The binder covers a mostly helical patch of an HTH gntR-type domain-containing protein from Eubacteriales, where arginines, hydrophobic side chains and exposed backbone lie close together. It is an antibody Fv, with heavy and light variable domains.

Target sequence: MKADQGNNLSEMVYHYLLDMILSMKIKPGDRIPEARIATQFGISRTPIRDAMKQLANDGILNIYPNRFAEVKM

Starting design: VH: EVQLVESGGGLVQPGGSLRLSCAASGFTINDLPIHWVRQAPGKGLEWVASITPKYGYISYADSVKGRFTISADTSKNTAYLQMNSLRAEDTAVYYCARIEEPPNPASDDPPGWAYWGQGTLVTVSS VL: DIQMTQSPSSLSASVGDRVTITCRASQSIDGDLAWYQQKPGKAPKLLIYSTSKLQSGVPSRFSGSRSGTDFTLTISSLQPEDFATYYCQQYDSGSGYTFGQGTKVEIK

Structure prediction before any mutation:
């Protein structure tokens, strides 16, 4: 259950974040609101961090030391 | 107006079962978590279980794992707590609760549990 | 598991007093900490979320702060309606949801 749910949750968070970024609800230079998303969806931070890594690999986020990410220009 | 109303509490013998309901109005129980919290007489608050119905993400406190099952029926806008193999220490008022709708997508402030029902009493006694 | 230890367990104070309740986390946590007020026979009422954010409709005499793993609820001038039990809660979903054991505030 957790492995399947973790993969599905990471993909869900990826698309949620992408939609927020493309609609400018999270703007270039903003940090990703990891704590709020975890609480809002009732999930751990792990699938959120996995989604942030994938967005960074796709060139949409910058990930910095101390584990924050922000939207690229 | 957001409301949560618990029902299904009552007196049950040890080893017995009960099903609690948390009926929601003023919002749809789809994409926000619903939490069950209990309070034994004269004691503090203890989290029991949570569900986020849209994604099926479920978690349980260790004290109830394997005995309690949380579920939701979105067509009835209701969450459920199926309690099996009940013990005397499960005696408590059971509340359901949820967060306030997040207002700002860019804010990192996690909303607290602003909405609570009135509670339903479960008594497990011979 | 994160444990939240409140102190004191109970206190008595007069109307107008400044009251401070402390909640200590057993390990470092993020700012996912809330304070609730509960009166006898009632559901808990959210006062403070995200460590220091005042919930809408809550009087400004309530405030929250943090120093390391110590979280503090302050009532700047105690009112008769503040007789209640207060709970802190750690609510990071990945760590479970943990309440302190409660602090009973009695008005002299």

All structures and binding effects here are computed, and none is measured. Numbering runs sequentially along each chain, not by an antibody scheme. Binder residues are marked heavy or light, and unmarked residues belong to the target.

At the start, heavy CDR-H3 lies along the target from Pro33 to Thr39, heavy CDR-H2 covers Leu9, Met12 and Phe41, and three light aspartates pair with Arg45. Each step alters the parent, meaning the best design so far, and is compared with it.

Should heavy p.Pro110Thr be avoided? Yes, predicted binding drops, and the parent stays. Heavy Pro110, in CDR-H3, rests against Ala35 and Thr39. The threonine variant cannot be placed reliably, so its contacts are unknown. Proline's ring may hold the loop in a shape that suits this helix.

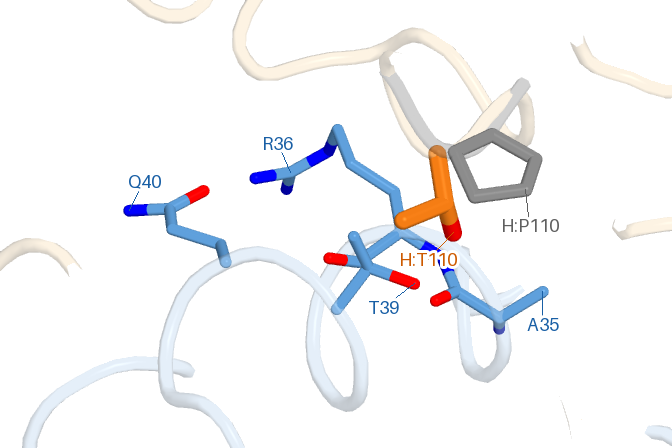
Heavy p.Pro110Thr laid onto the parent's pose near Ala35, Arg36, Thr39 and Gln40, with the old side chain gray, the new one orange and target residues blue. Throughout, dashed lines are the polar contacts of just the one model drawn; the text goes by what most predictions agree on, which may be fewer bonds.

Is the heavy p.Ser107Pro variant a weaker or stronger partner for the target? Far weaker, the prediction says, and it is dropped. Heavy Ser107 hydrogen-bonds to Arg36 through its backbone, while modelling gives no trustworthy position for the proline. Proline restricts backbone angles, which could distort this part of CDR-H3.

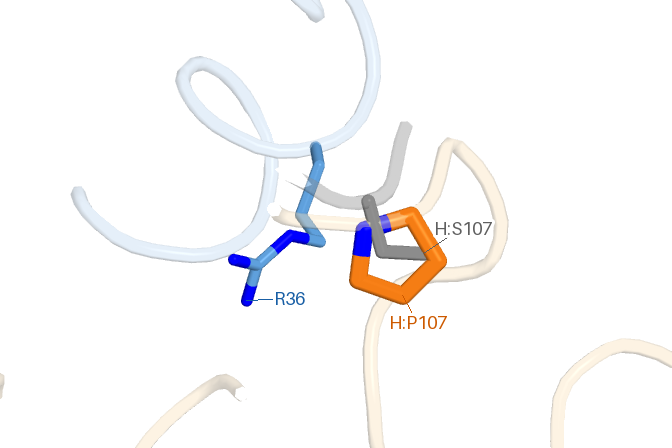
Heavy p.Ser107Pro, shown with Arg36.

Is heavy p.Pro111Tyr a good or bad idea for binding? A bad idea: computed binding falls, so the proline stays. Heavy Pro111 sits against Thr39, whereas tyrosine only grazes it, and neighbouring heavy Pro110 loses its own contact with Thr39. The bulky ring probably fits poorly where the loop meets the helix.

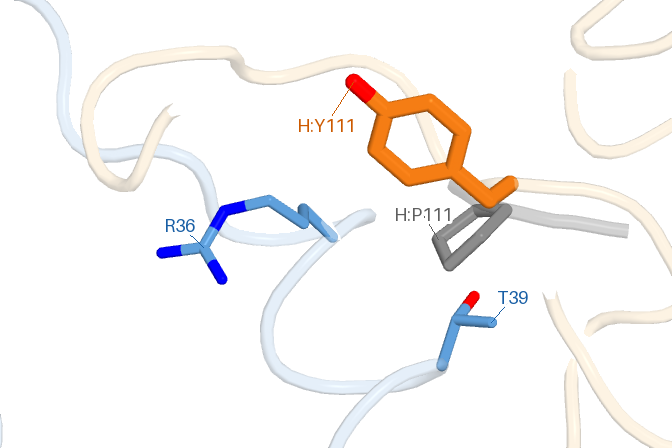
Heavy p.Pro111Tyr beside Arg36 and Thr39.

Would you expect heavy p.Ser107Glu to loosen the binder's hold? The modelled hold is about the same, and the parent is kept. Glutamate only brushes Pro33 and Arg36, and the backbone hydrogen bond from this position disappears. However, heavy Asp108 gains a backbone-to-backbone bond with Arg36, which may compensate. The added negative charge forms no salt bridge.

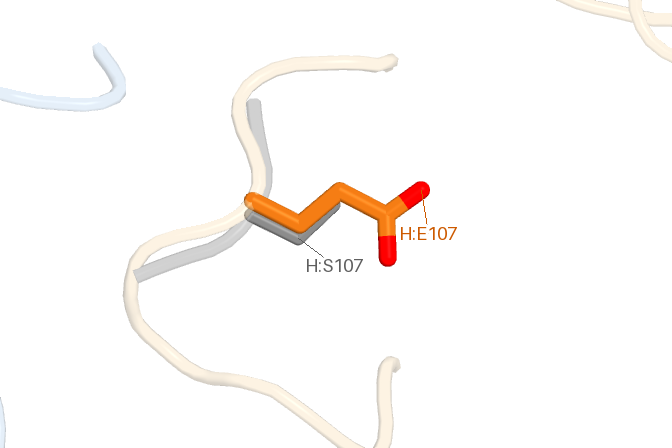
Heavy p.Ser107Glu, with no target residue close enough to draw.

Which word fits heavy p.Tyr57Arg + p.Asp108Asn: beneficial, detrimental or neutral? Beneficial for predicted binding, and the variant becomes the parent. In CDR-H2, heavy Tyr57 lies against Leu9, Gly42 and Ile43. Arginine, with its long stem and charged tip, still contacts Leu9 and Ile43 while adding a salt bridge to Asp4 and a hydrogen bond to the Ala3 backbone.

In CDR-H3, heavy Asn108 keeps the aspartate's contact with Pro33 and its hydrogen bonds to the backbone of Glu34 and Ala35, though it no longer packs against Ala35. Light Ser93 also loses its packing with Ile43. Removing a negative charge near Glu34 may help, as may the new salt bridge, but neither substitution can be credited alone.

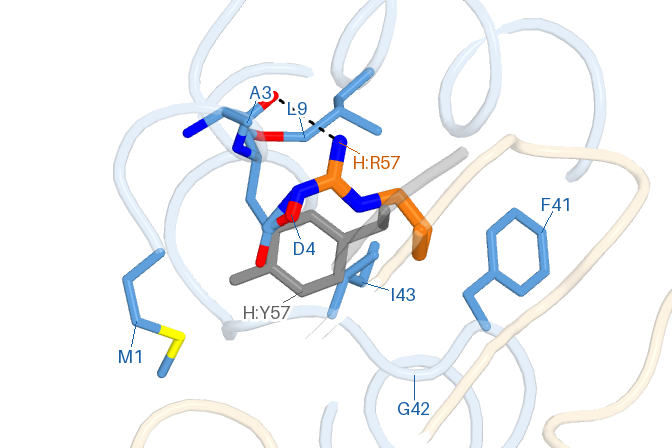
Heavy p.Tyr57Arg among Ala3, Asp4, Leu9, Phe41, Gly42 and Ile43.

Could you say whether heavy p.Asn104Phe is a favourable change? It is predicted to be unfavourable and is not kept. Heavy Asn104 hardly reaches Arg36, while phenylalanine presses against both Met20 and Arg36. Heavy Arg57 and light Asp30 also gain contacts. In exchange, heavy Pro105 loses its Lys25 contact and its backbone bond to Arg36, and heavy Thr52 stops packing against Phe41. Making room for the ring seems to cost more than it returns.

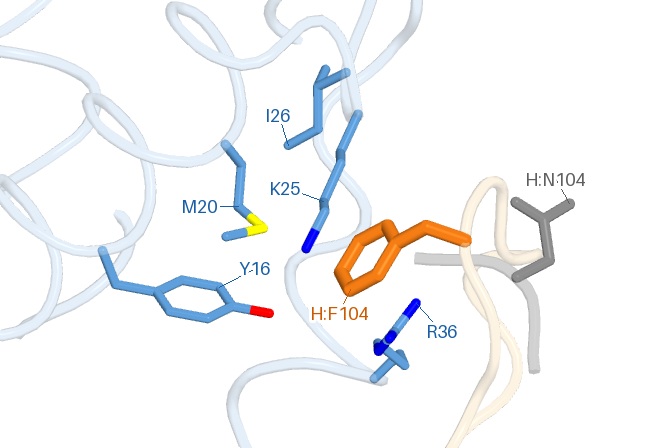
Heavy p.Asn104Phe with Tyr16, Met20, Lys25, Ile26 and Arg36.

Should light p.Asp92Tyr be avoided? No, it boosts predicted binding and is carried forward. In CDR-L3, light Asp92 forms a salt bridge with Arg45, and tyrosine packs against that arginine instead. Light Ser93 shifts its contact from Gly42 to Ala38. Aromatic rings pair well with arginine's flat, charged end, and with light Asp30 and light Asp32 nearby, a third acid may be dispensable.

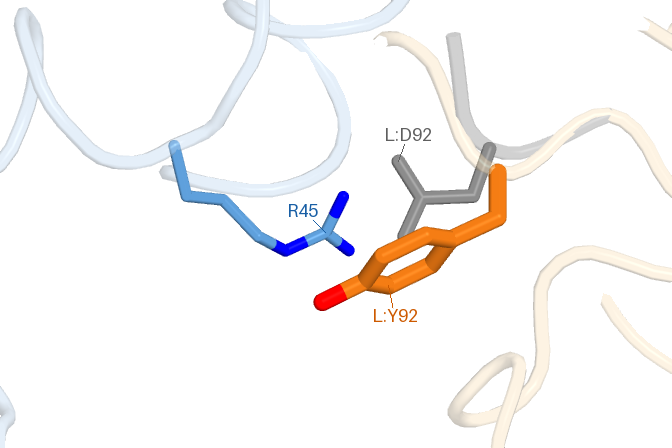
Light p.Asp92Tyr beside Arg45.

In this newer parent, does heavy p.Pro110Thr make a weaker or stronger partner? Weaker, it appears from the prediction, so proline remains. Threonine keeps the contacts with Ala35 and Thr39. Heavy Ser107 loses its backbone bond to Arg36, while heavy Asn108 gains a bond to that residue's backbone. So even an exchange hardly explains the drop, which again suggests a role for proline in shaping the loop.

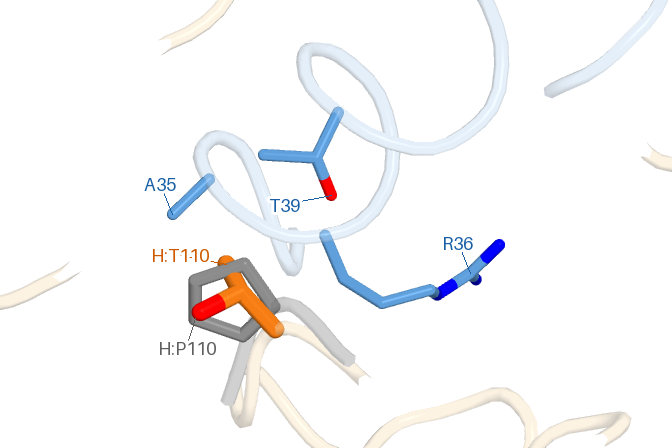
Heavy p.Pro110Thr with Ala35, Arg36 and Thr39.

What about light p.Tyr91Gly, a good or bad idea? A good idea: computed affinity rises, and this is the new parent. Light Tyr91 leans on Thr39, which glycine scarcely reaches. Light Asp32 loses its salt bridge to Arg45, and light Ser93 lets go of Ala38. Across the interface, however, heavy Lys54 gains a salt bridge to Asp19, and heavy Tyr55 meets Tyr16 and hydrogen-bonds to Asp19. Removing the ring may let the Fv settle with CDR-H2 closer to that helix.

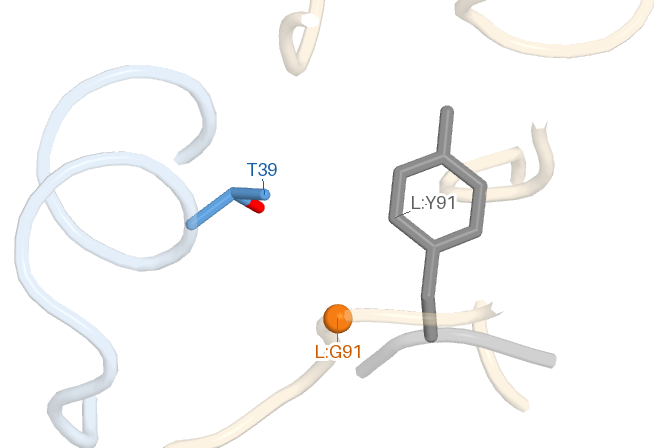
Light p.Tyr91Gly beside Thr39.

Would you expect light p.Tyr97Trp to loosen the hold? The predicted hold is essentially unchanged, and tyrosine stays. Light Tyr97 hydrogen-bonds to the backbone of Thr39 and Gly42. Tryptophan lacks the hydroxyl and instead lies against Phe41 and Gly42, apparently trading polar bonds for packing of similar worth.

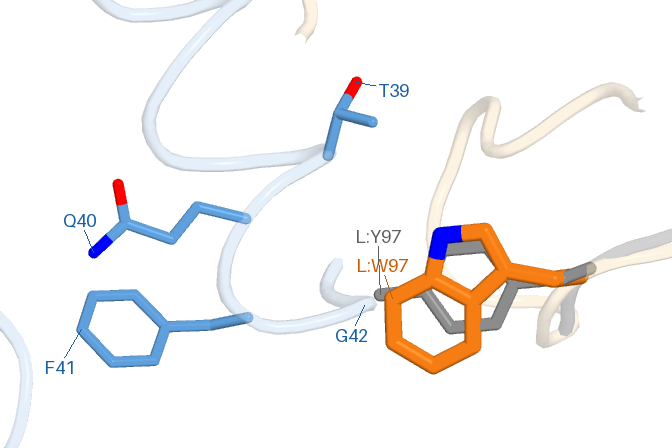
Light p.Tyr97Trp with Thr39, Gln40, Phe41 and Gly42.

Is heavy p.Asp109Tyr beneficial, detrimental or neutral? Neutral in the model, so the parent stands. Aspartate and tyrosine both make only glancing contact with Arg36. This CDR-H3 side chain probably lies too far from the target for its charge or size to matter much.

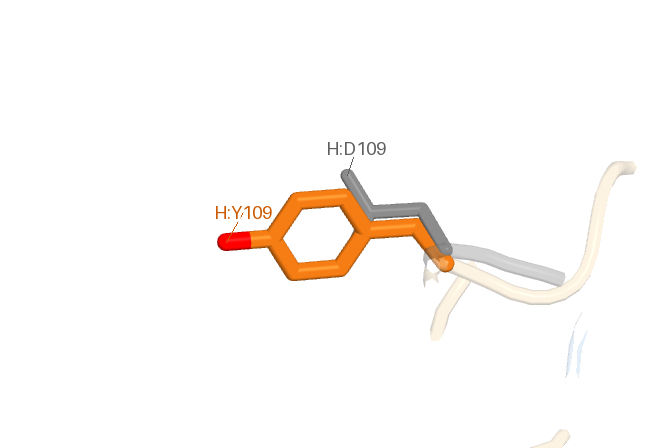
Heavy p.Asp109Tyr, with no target residue near enough to show.

Could you say whether heavy p.Ile99Leu + light p.Ser93Asp favours binding? The pair is computed to be unfavourable and is set aside. Leucine contacts Gln40, as heavy Ile99 does. Light Ser93 skims Ile43 and Ser44, whereas aspartate finds no lasting partner. Light Gly91 gains a backbone bond to Thr39, but heavy Arg57 loses its packing with Phe41. Altered branching or an unpaired charge could be responsible, and this step cannot separate them.

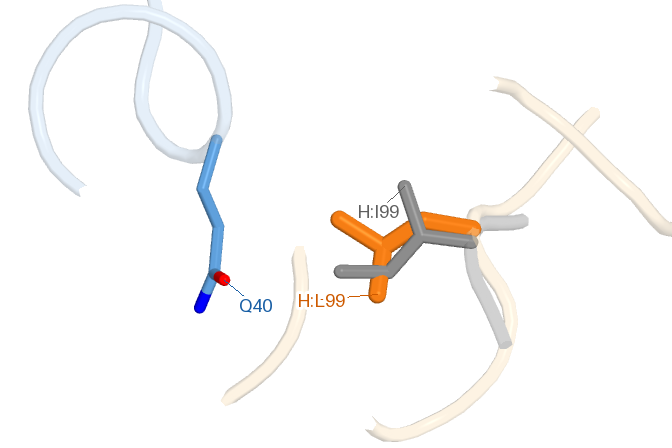
Heavy p.Ile99Leu beside Gln40.

Should light p.Ser93Thr be avoided? Not necessarily, since it is predicted to be neutral, although it is not adopted. Serine's faint contacts with Ile43 and Ser44 become a faint contact with Ser44 alone. The extra methyl group seems to find little to engage.

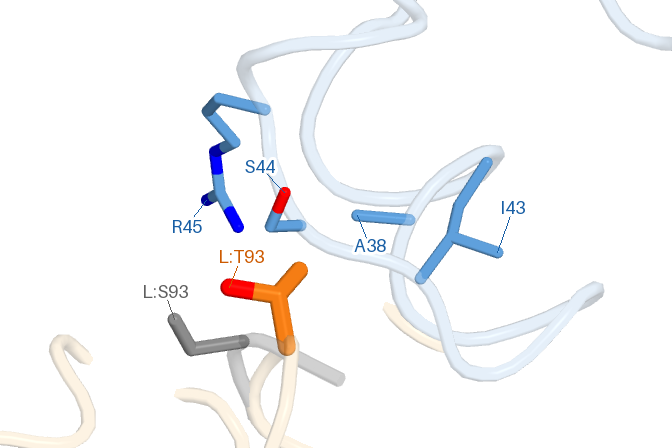
Light p.Ser93Thr with Ala38, Ile43, Ser44 and Arg45.

Is the light p.Gly94Thr variant a weaker or stronger partner? Much weaker in the prediction, so glycine stays. Light Gly94 makes a backbone-to-backbone hydrogen bond with Ile43. Threonine bonds to that backbone through its side chain instead and touches Gly42. Heavy contacts around Gln40 and Phe41 rearrange, and heavy Lys54 loses its salt bridge to Asp19. Glycine's small size and flexibility probably allow a close approach that a branched side chain disturbs.

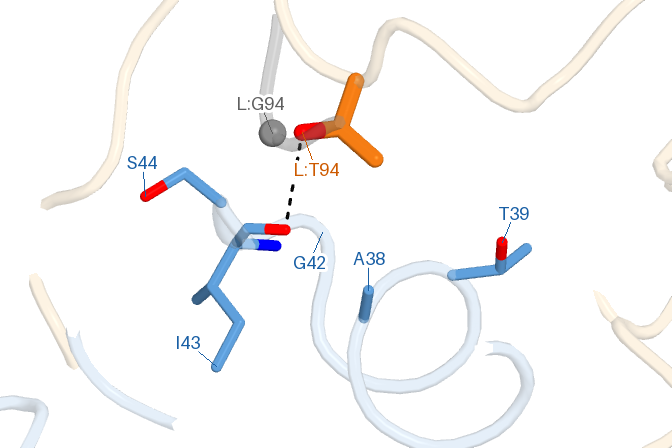
Light p.Gly94Thr with Ala38, Thr39, Gly42, Ile43 and Ser44.

Is heavy p.Ala106Ser a good or bad idea? Neither, really: predicted binding holds steady, and the parent is retained. Serine preserves alanine's packing against Asp30 of the target and adds a hydrogen bond to it, while heavy Asn108 gains a backbone-to-backbone bond with Arg36. The new bonds may do little more than replace bonds to water.

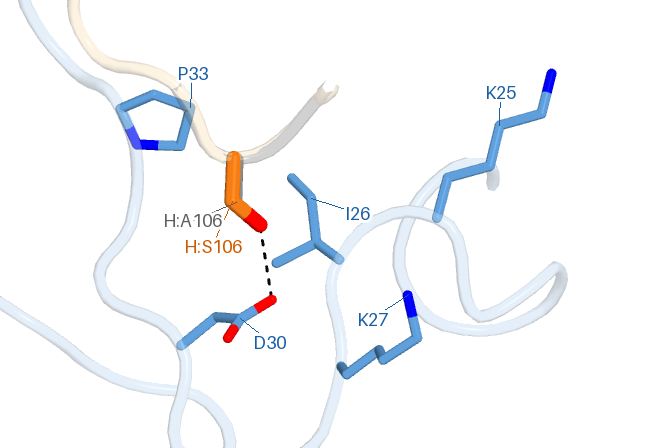
Heavy p.Ala106Ser with the target's Lys25, Ile26, Lys27, Asp30 and Pro33.

The best design overall carries heavy p.Tyr57Arg + p.Asp108Asn and light p.Tyr91Gly + p.Asp92Tyr. It is predicted to bind far better than the start, and its interface is modelled with confidence.

Final design: VH: EVQLVESGGGLVQPGGSLRLSCAASGFTINDLPIHWVRQAPGKGLEWVASITPKYGRISYADSVKGRFTISADTSKNTAYLQMNSLRAEDTAVYYCARIEEPPNPASNDPPGWAYWGQGTLVTVSS VL: DIQMTQSPSSLSASVGDRVTITCRASQSIDGDLAWYQQKPGKAPKLLIYSTSKLQSGVPSRFSGSRSGTDFTLTISSLQPEDFATYYCQQGYSGSGYTFGQGTKVEIK

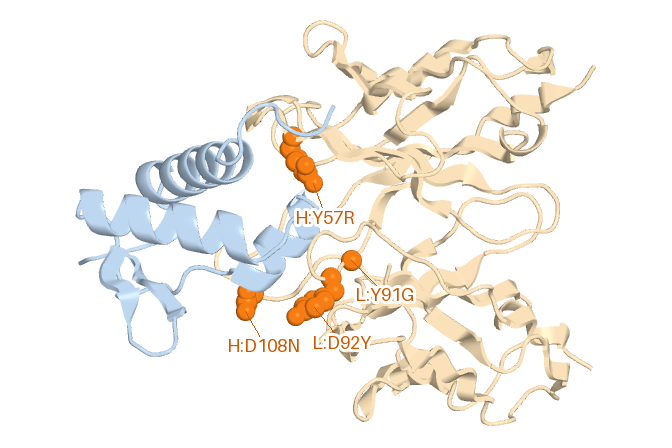
The whole final complex, with the target pale blue, the binder pale orange and side chains that differ from the start as orange spheres.

For this target, the predictions favour a CDR-H3 that keeps its shape along Pro33 to Thr39. Heavy Pro110 and heavy Pro111 supply compact packing against Thr39, while heavy Pro105 and heavy Ser107 bond to Arg36 through their backbones. Heavy Asn108 offers a small polar group to the backbone from Glu34 to Arg36.

In CDR-H2, they favour heavy Lys54 opposite Asp19, aromatic heavy Tyr55 against Met12, Tyr16 and Phe41, and long heavy Arg57, whose benefit is seen only together with heavy Asn108. In the final model, that arginine lies across Leu9, Met12 and Phe41 and bonds to the backbone of Phe41 and Gly42, without its earlier bridge to Asp4. In CDR-L3, they favour glycine at light positions 91 and 94, an aromatic ring at light 97, and tyrosine at light 92, although its Arg45 contact is not evident in the final model.

The predictions argue against proline at heavy 107, threonine at heavy 110 or light 94, and large rings at heavy 104 or 111. They give little reward for an added local contact when it unsettles the fit of the surrounding loops.